Biochemist: The target is an ANR family transcriptional regulator from Rhodococcus: MGYYTDRLNKKRAKASQERQIGHAQSARKHVKEEADHWRKEAEHAAATGQYDYAIECWNMVAAMNDAYAGATHEILLRRKAMGY

The starting minibinder is: MKSKKRRRRKKLAKIFAEIIRKQAEGAELLEEMRNSKFMPPELINEFSKIAQEIIDLWDELFDLIDADGVDEFEEILREIRRRRRR

A model of the two together, with the target as the first chain:
Amino acid sequence: MGYYTDRLNKKRAKASQERQIGHAQSARKHVKEEADHWRKEAEHAAATGQYDYAIECWNMVAAMNDAYAGATHEILLRRKAMGY
Amino acid sequence: MKSKKRRRRKKLAKIFAEIIRKQAEGAELLEEMRNSKFMPPELINEFSKIAQEIIDLWDELFDLIDADGVDEFEEILREIRRRRRR
């Protein structure tokens, strides 16, 4: 590959990584919103005596917190691949 | 400047320890909620606060990490997952 083809390939790879980081940031935001949703649902369920459902909602909150850490990890890995 | 890098590393270590501690507290509270038929409002409010604090700590960690910090972040994830093995 010549100099210009190598430069173009590097630009395309960087743009692809930046798009994937954008998707991962959107996913991270969605997971944070889902965690907030399930937390509020759990509080409502507990306030109305639906304790089994409240526990299910709290399990969903825990799952969303784990997914948040994973989405954060993906962003950091992609930044590392780009030399951030 | 070595003092800036050392100060950043100390801050990362502090946030890491806090995430580990909050995760352990959250797990204990979730187990207590699973065993309870009546859930006092204090328990509900405590778990809700811990859940939000964990997300806020991940955000703070994310803001501090550059390319050099990714290996440290991976170590944090391994430690958290190791402690949650069930």

How does it sit?

Structural biologist: Every structure and outcome here is a computed prediction, untested by experiment. The binder's second helix runs along a helical face of the target. Binder Leu30, Met33, Phe47 and Ser48 gather around target Trp58. Further along, binder Ile55, Trp58 and Asp59 meet target Tyr68, while binder Phe62, Ile65 and Phe73 cover the patch around target Ile75 and Leu76.

Biochemist: What does Phe38→His do in the binder?

Structural biologist: Predicted affinity is essentially unchanged, so the baseline stays. This loop phenylalanine only grazes target Tyr51, and histidine makes no lasting contact, so there is probably little to lose.

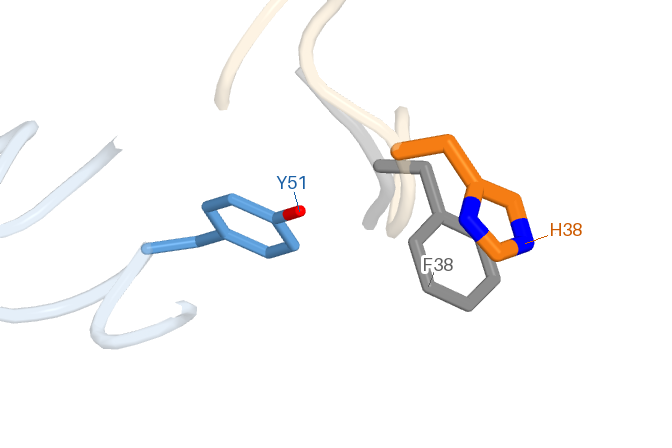
Phe38→His near target Tyr51, with the old side chain gray, the new one orange and target residues blue. These views use one predicted model apiece and draw its polar contacts as dashes; some don't hold up in repeat predictions, and the text doesn't count them.

Biochemist: And Ile44→Asn with Arg81→Glu?

Structural biologist: Predicted affinity increases, and both enter the baseline. In helix 2, Ile44 rests against target Glu43 and Ala46, whereas asparagine packs against target Trp58 and hydrogen-bonds to it. In helix 3, position 81 loses a marginal contact with target Asp66. The new bond is a plausible cause, but neither mutation is isolated.

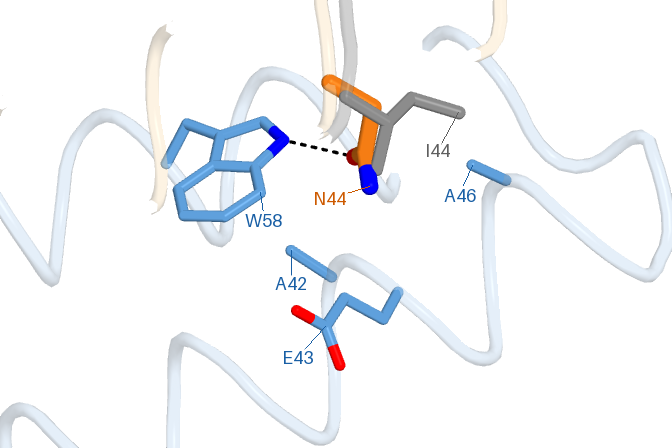
Ile44→Asn with target Ala42, Glu43, Ala46 and Trp58.

Biochemist: Asn44→Phe with Glu74→Ile?

Structural biologist: Predicted affinity decreases sharply, and the pair is dropped. The binder can no longer be placed reliably. Phenylalanine cannot make Asn44's hydrogen bond, and isoleucine removes a helix 3 charge beside target Leu77. Either could matter.

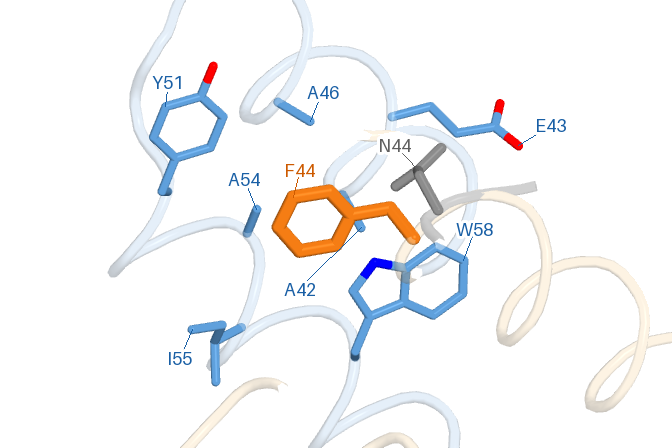
Asn44→Phe with surrounding target residues, including Glu43, Tyr51 and Trp58.

Biochemist: What about Ile65→Phe?

Structural biologist: It decreases predicted affinity, so isoleucine stays. Both side chains touch target Leu76. Binder Val70 gains contact with target Leu77, but binder Ala67 loses its backbone hydrogen bond to target Tyr84, suggesting that the larger ring shifts the end of helix 2.

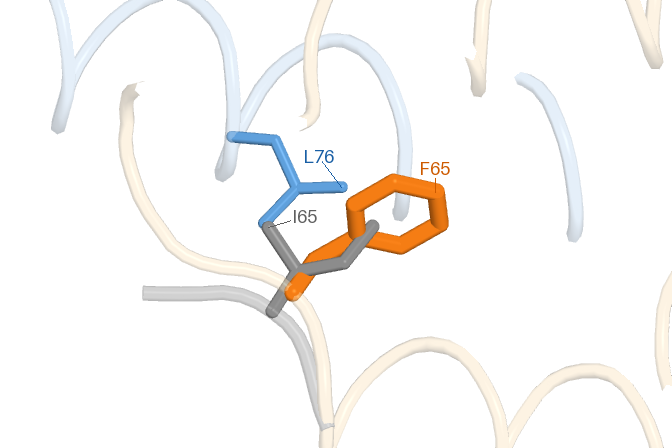
Ile65→Phe beside target Leu76.

Biochemist: Glu74→Lys?

Structural biologist: Predicted affinity decreases, and glutamate is kept. Its contact with target Leu77 disappears, as do the backbone bond to target Tyr84 and the salt bridge from binder Asp71 to target Lys80. A new bridge from binder Asp66 to target Arg79 apparently cannot compensate. Positive charge may be unwelcome near this basic stretch of the target.

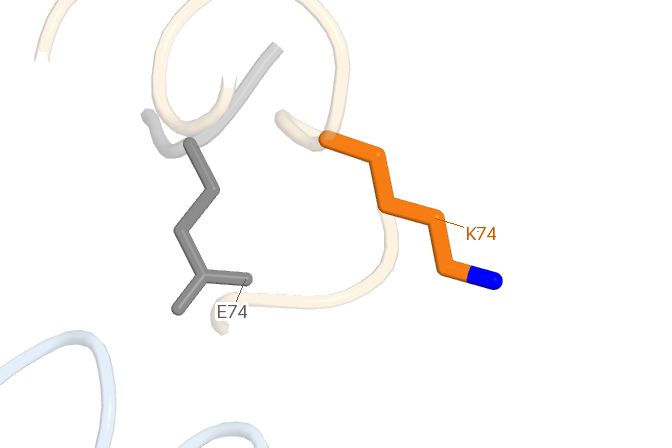
Glu74→Lys, with the old binder overlaid on the new pose and no target residue near enough to draw.

Biochemist: How about Asn44→His with Asp59→Lys?

Structural biologist: There is a large decrease in predicted affinity, and neither is retained. No dependable pose emerges. Asp59, in helix 2, forms salt bridges with target Arg28 and Lys32 and a hydrogen bond with target Tyr68. Lysine there would face like charges, though replacing the asparagine at target Trp58 may also contribute.

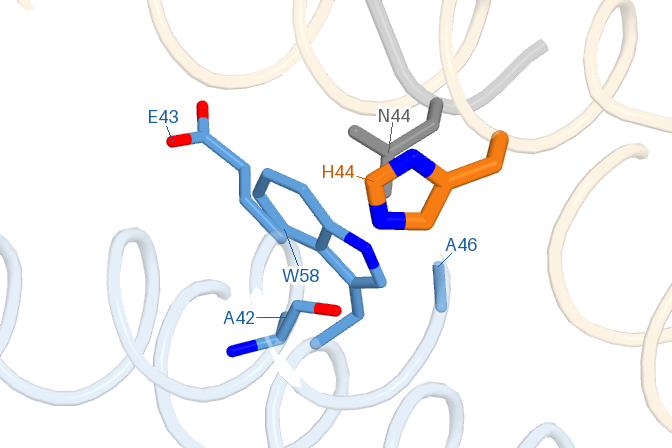
Asn44→His with target Ala42, Glu43, Ala46 and Trp58.

Biochemist: Ile55→Val with Val70→Met?

Structural biologist: Predicted affinity decreases, leaving the baseline as it is. The shorter valine at 55 still touches target Lys32 and Tyr68 but loses Asn65. In the loop, methionine adds target Leu77 to the contacts with Leu76 and Lys80. These contacts don't establish which mutation is costly.

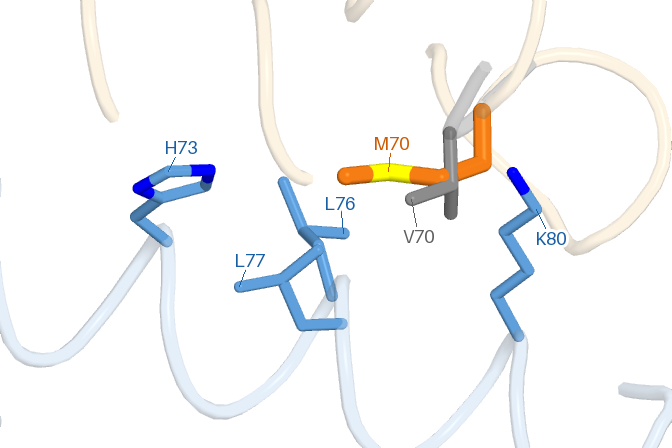
Val70→Met with target His73, Leu76, Leu77 and Lys80.

Biochemist: What happens with Asn44→Glu?

Structural biologist: Predicted affinity increases, and Glu44 joins the baseline. It preserves the packing and hydrogen bond with target Trp58, and a longer, charged acceptor may suit the indole NH better. Nearby, binder Phe47 gains target Val61, while binder Ser48 loses target Arg39.

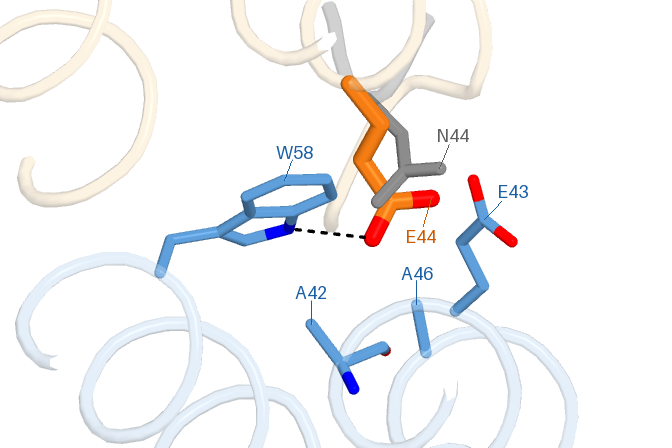
Asn44→Glu with target Ala42, Glu43, Ala46 and Trp58.

Biochemist: Lys37→Met with Ser48→Met?

Structural biologist: The pair decreases predicted affinity greatly and is discarded. Loop position 37 only brushes target Tyr51 either way. Met48 keeps serine's contact with target Trp58 and adds target Arg39. Crowding is conceivable, but the contacts don't explain the loss.

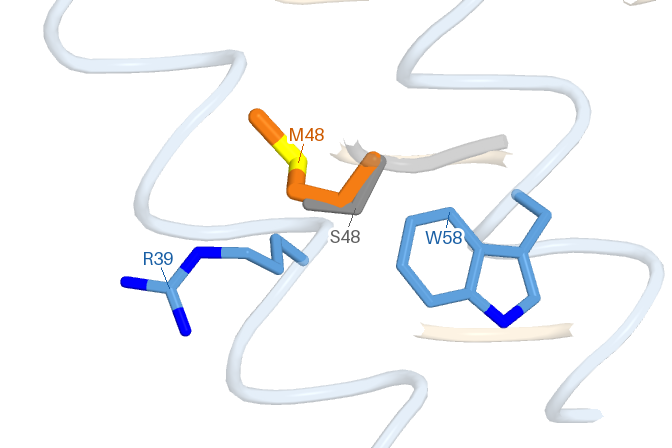
Ser48→Met with target Arg39 and Trp58.

Biochemist: And the binder's own Trp58→Pro?

Structural biologist: Predicted affinity decreases steeply, so tryptophan stays. The variant has no trustworthy pose. Proline removes a broad ring lying against target Tyr68 and Ala69 and, lacking a backbone NH, probably disrupts helix 2 as well.

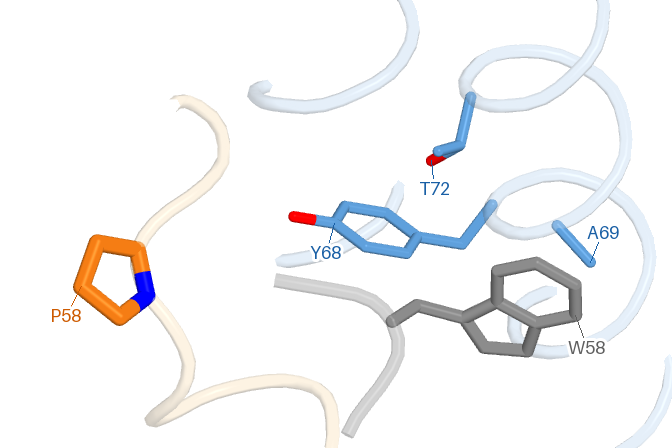
Binder Trp58→Pro, overlaid on the earlier pose, with target Tyr68, Ala69 and Thr72.

Biochemist: Phe62→Leu?

Structural biologist: This increases predicted affinity and is carried forward. Leucine keeps the contacts with target Thr72, Ile75, Leu76 and Arg79 but gives up Arg28, and binder Ile55 loses target Asn65. A smaller aliphatic side chain may simply fit this largely nonpolar patch more comfortably.

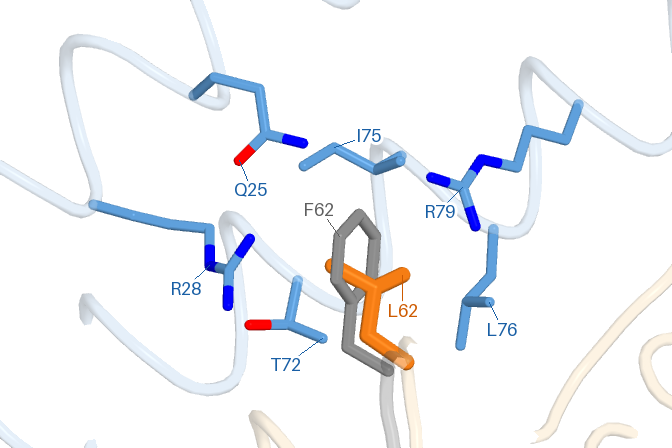
Phe62→Leu with target Gln25, Arg28, Thr72, Ile75, Leu76 and Arg79.

Biochemist: Phe47→Ala with Glu74→Arg?

Structural biologist: Predicted affinity decreases by a wide margin, and both are rejected. Alanine still touches target Trp58 but misses Val61. Binder Glu44 loses its hydrogen bond to that tryptophan and Ser48 its packing, so the phenyl ring may support the cluster. However, Arg74 also trades the salt bridge glutamate now makes with target Lys80 for contact with target Leu77, so both mutations are suspects.

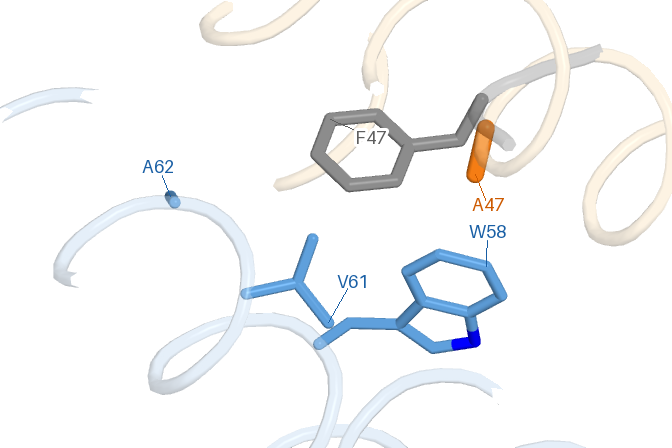
Phe47→Ala with target Trp58, Val61 and Ala62.

Biochemist: Leu30→Trp with Asp59→Phe?

Structural biologist: A large decrease in predicted affinity follows, and the baseline stands. The placement becomes uncertain. Tryptophan in helix 1 may be too bulky where leucine meets target Trp58, and phenylalanine cannot replace aspartate's bonds to target Arg28, Lys32 and Tyr68.

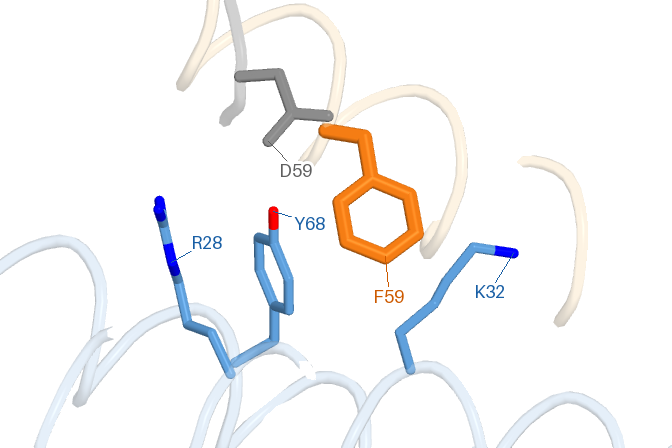
Asp59→Phe with target Arg28, Lys32 and Tyr68.

Biochemist: Glu31→Ala with Ala67→Lys?

Structural biologist: Predicted affinity holds about level, and neither is adopted. Position 31, in helix 1, has no persistent target contact either way. Lys67 gives up alanine's packing against target Tyr84, and the bridge from binder Asp71 to target Lys80 goes. New contacts from binder Ile80 and Glu81 to target His73 may offset that.

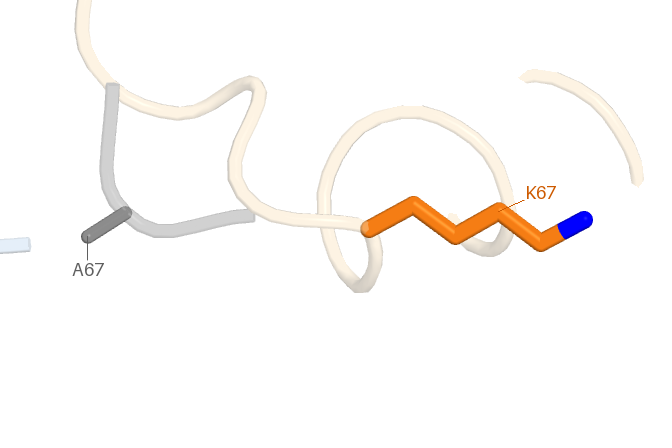
Ala67→Lys, with the old binder overlaid on the new pose and no target residue within drawing range.

Biochemist: Gln52→Arg with Ala67→Lys?

Structural biologist: Together they increase predicted affinity and become part of the baseline. Lys67 again leaves target Tyr84. In helix 2, Gln52 has no regular partner, and arginine lands near the like charge of target Lys32, which doesn't explain a gain. The benefit may be indirect: binder Arg34 now hydrogen-bonds to target Asn59, and binder Met39 reaches target Trp58. Binder Phe73 also replaces Val70 and Asp71 against target Lys80. The previous step hints that Arg52 matters, but it is never tested alone.

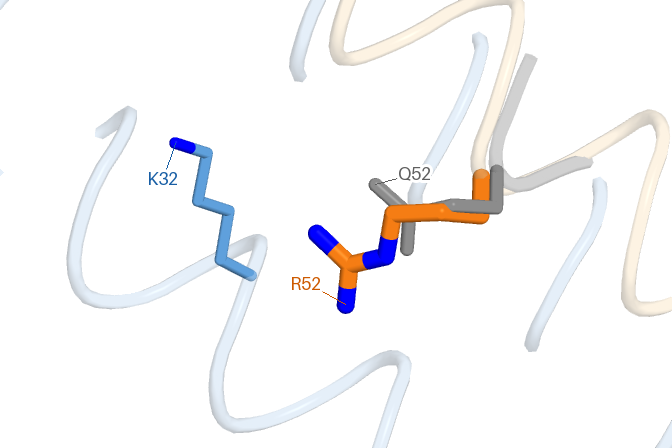
Gln52→Arg near target Lys32.

Biochemist: Lys37→Gly with Glu44→Asn?

Structural biologist: Predicted affinity decreases substantially, so both are left out. Position 37 still only skims target Tyr51. Asn44 retains the bond to target Trp58 and adds contact with target Glu43, while binder Arg34 loses target Ile55 and binder Phe73 loses target Lys80. The loss fits the earlier preference for glutamate, although glycine may also loosen the loop.

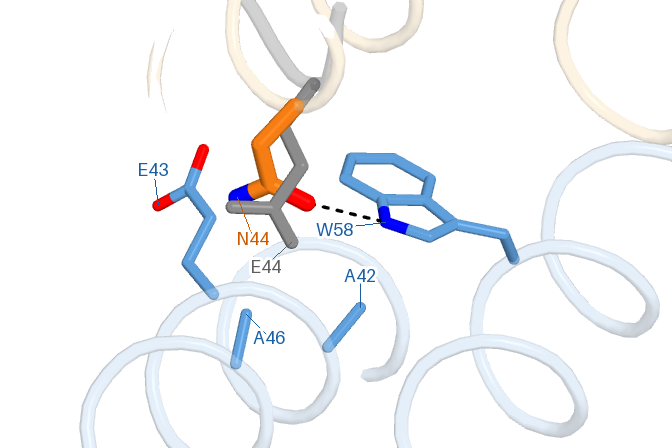
Glu44→Asn with target Ala42, Glu43, Ala46 and Trp58.

Biochemist: Which design comes out best?

Structural biologist: The one carrying Ile44→Glu, Gln52→Arg, Phe62→Leu, Ala67→Lys and Arg81→Glu. Its predicted affinity is far above the start's, and its interface is modelled with confidence: MKSKKRRRRKKLAKIFAEIIRKQAEGAELLEEMRNSKFMPPELENEFSKIAREIIDLWDELLDLIDKDGVDEFEEILREIERRRRR

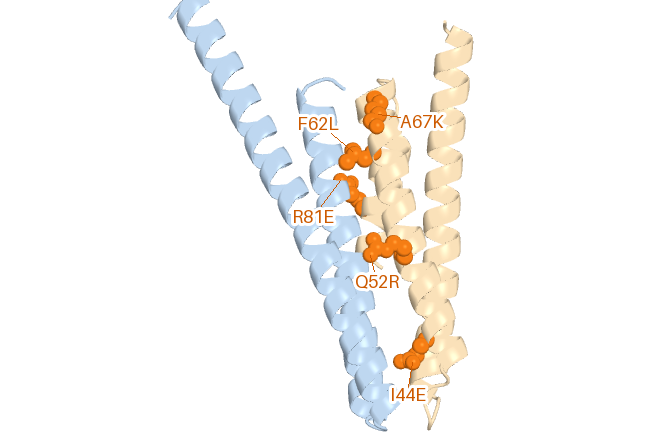
The whole final complex, with the target pale blue, the binder pale orange and side chains differing from the start as orange spheres.

Biochemist: So what does this target want from a binder?

Structural biologist: The predictions favor surrounding target Trp58 with nonpolar side chains at binder positions 30, 33, 39 and 47, plus a hydrogen-bond acceptor at 44, where glutamate beats asparagine. Around target Tyr68, they favor binder Ile55 and Trp58, with Asp59 pairing with target Arg28 and Lys32. Near target Ile75 and Leu76, leucine at 62 and isoleucine at 65 each outperform phenylalanine.

They argue against proline at 58 and positive charge at 74. Replacing Asp59, shrinking Phe47, enlarging Leu30 or Ser48, and replacing Lys37 also look risky, though those changes appear only in pairs.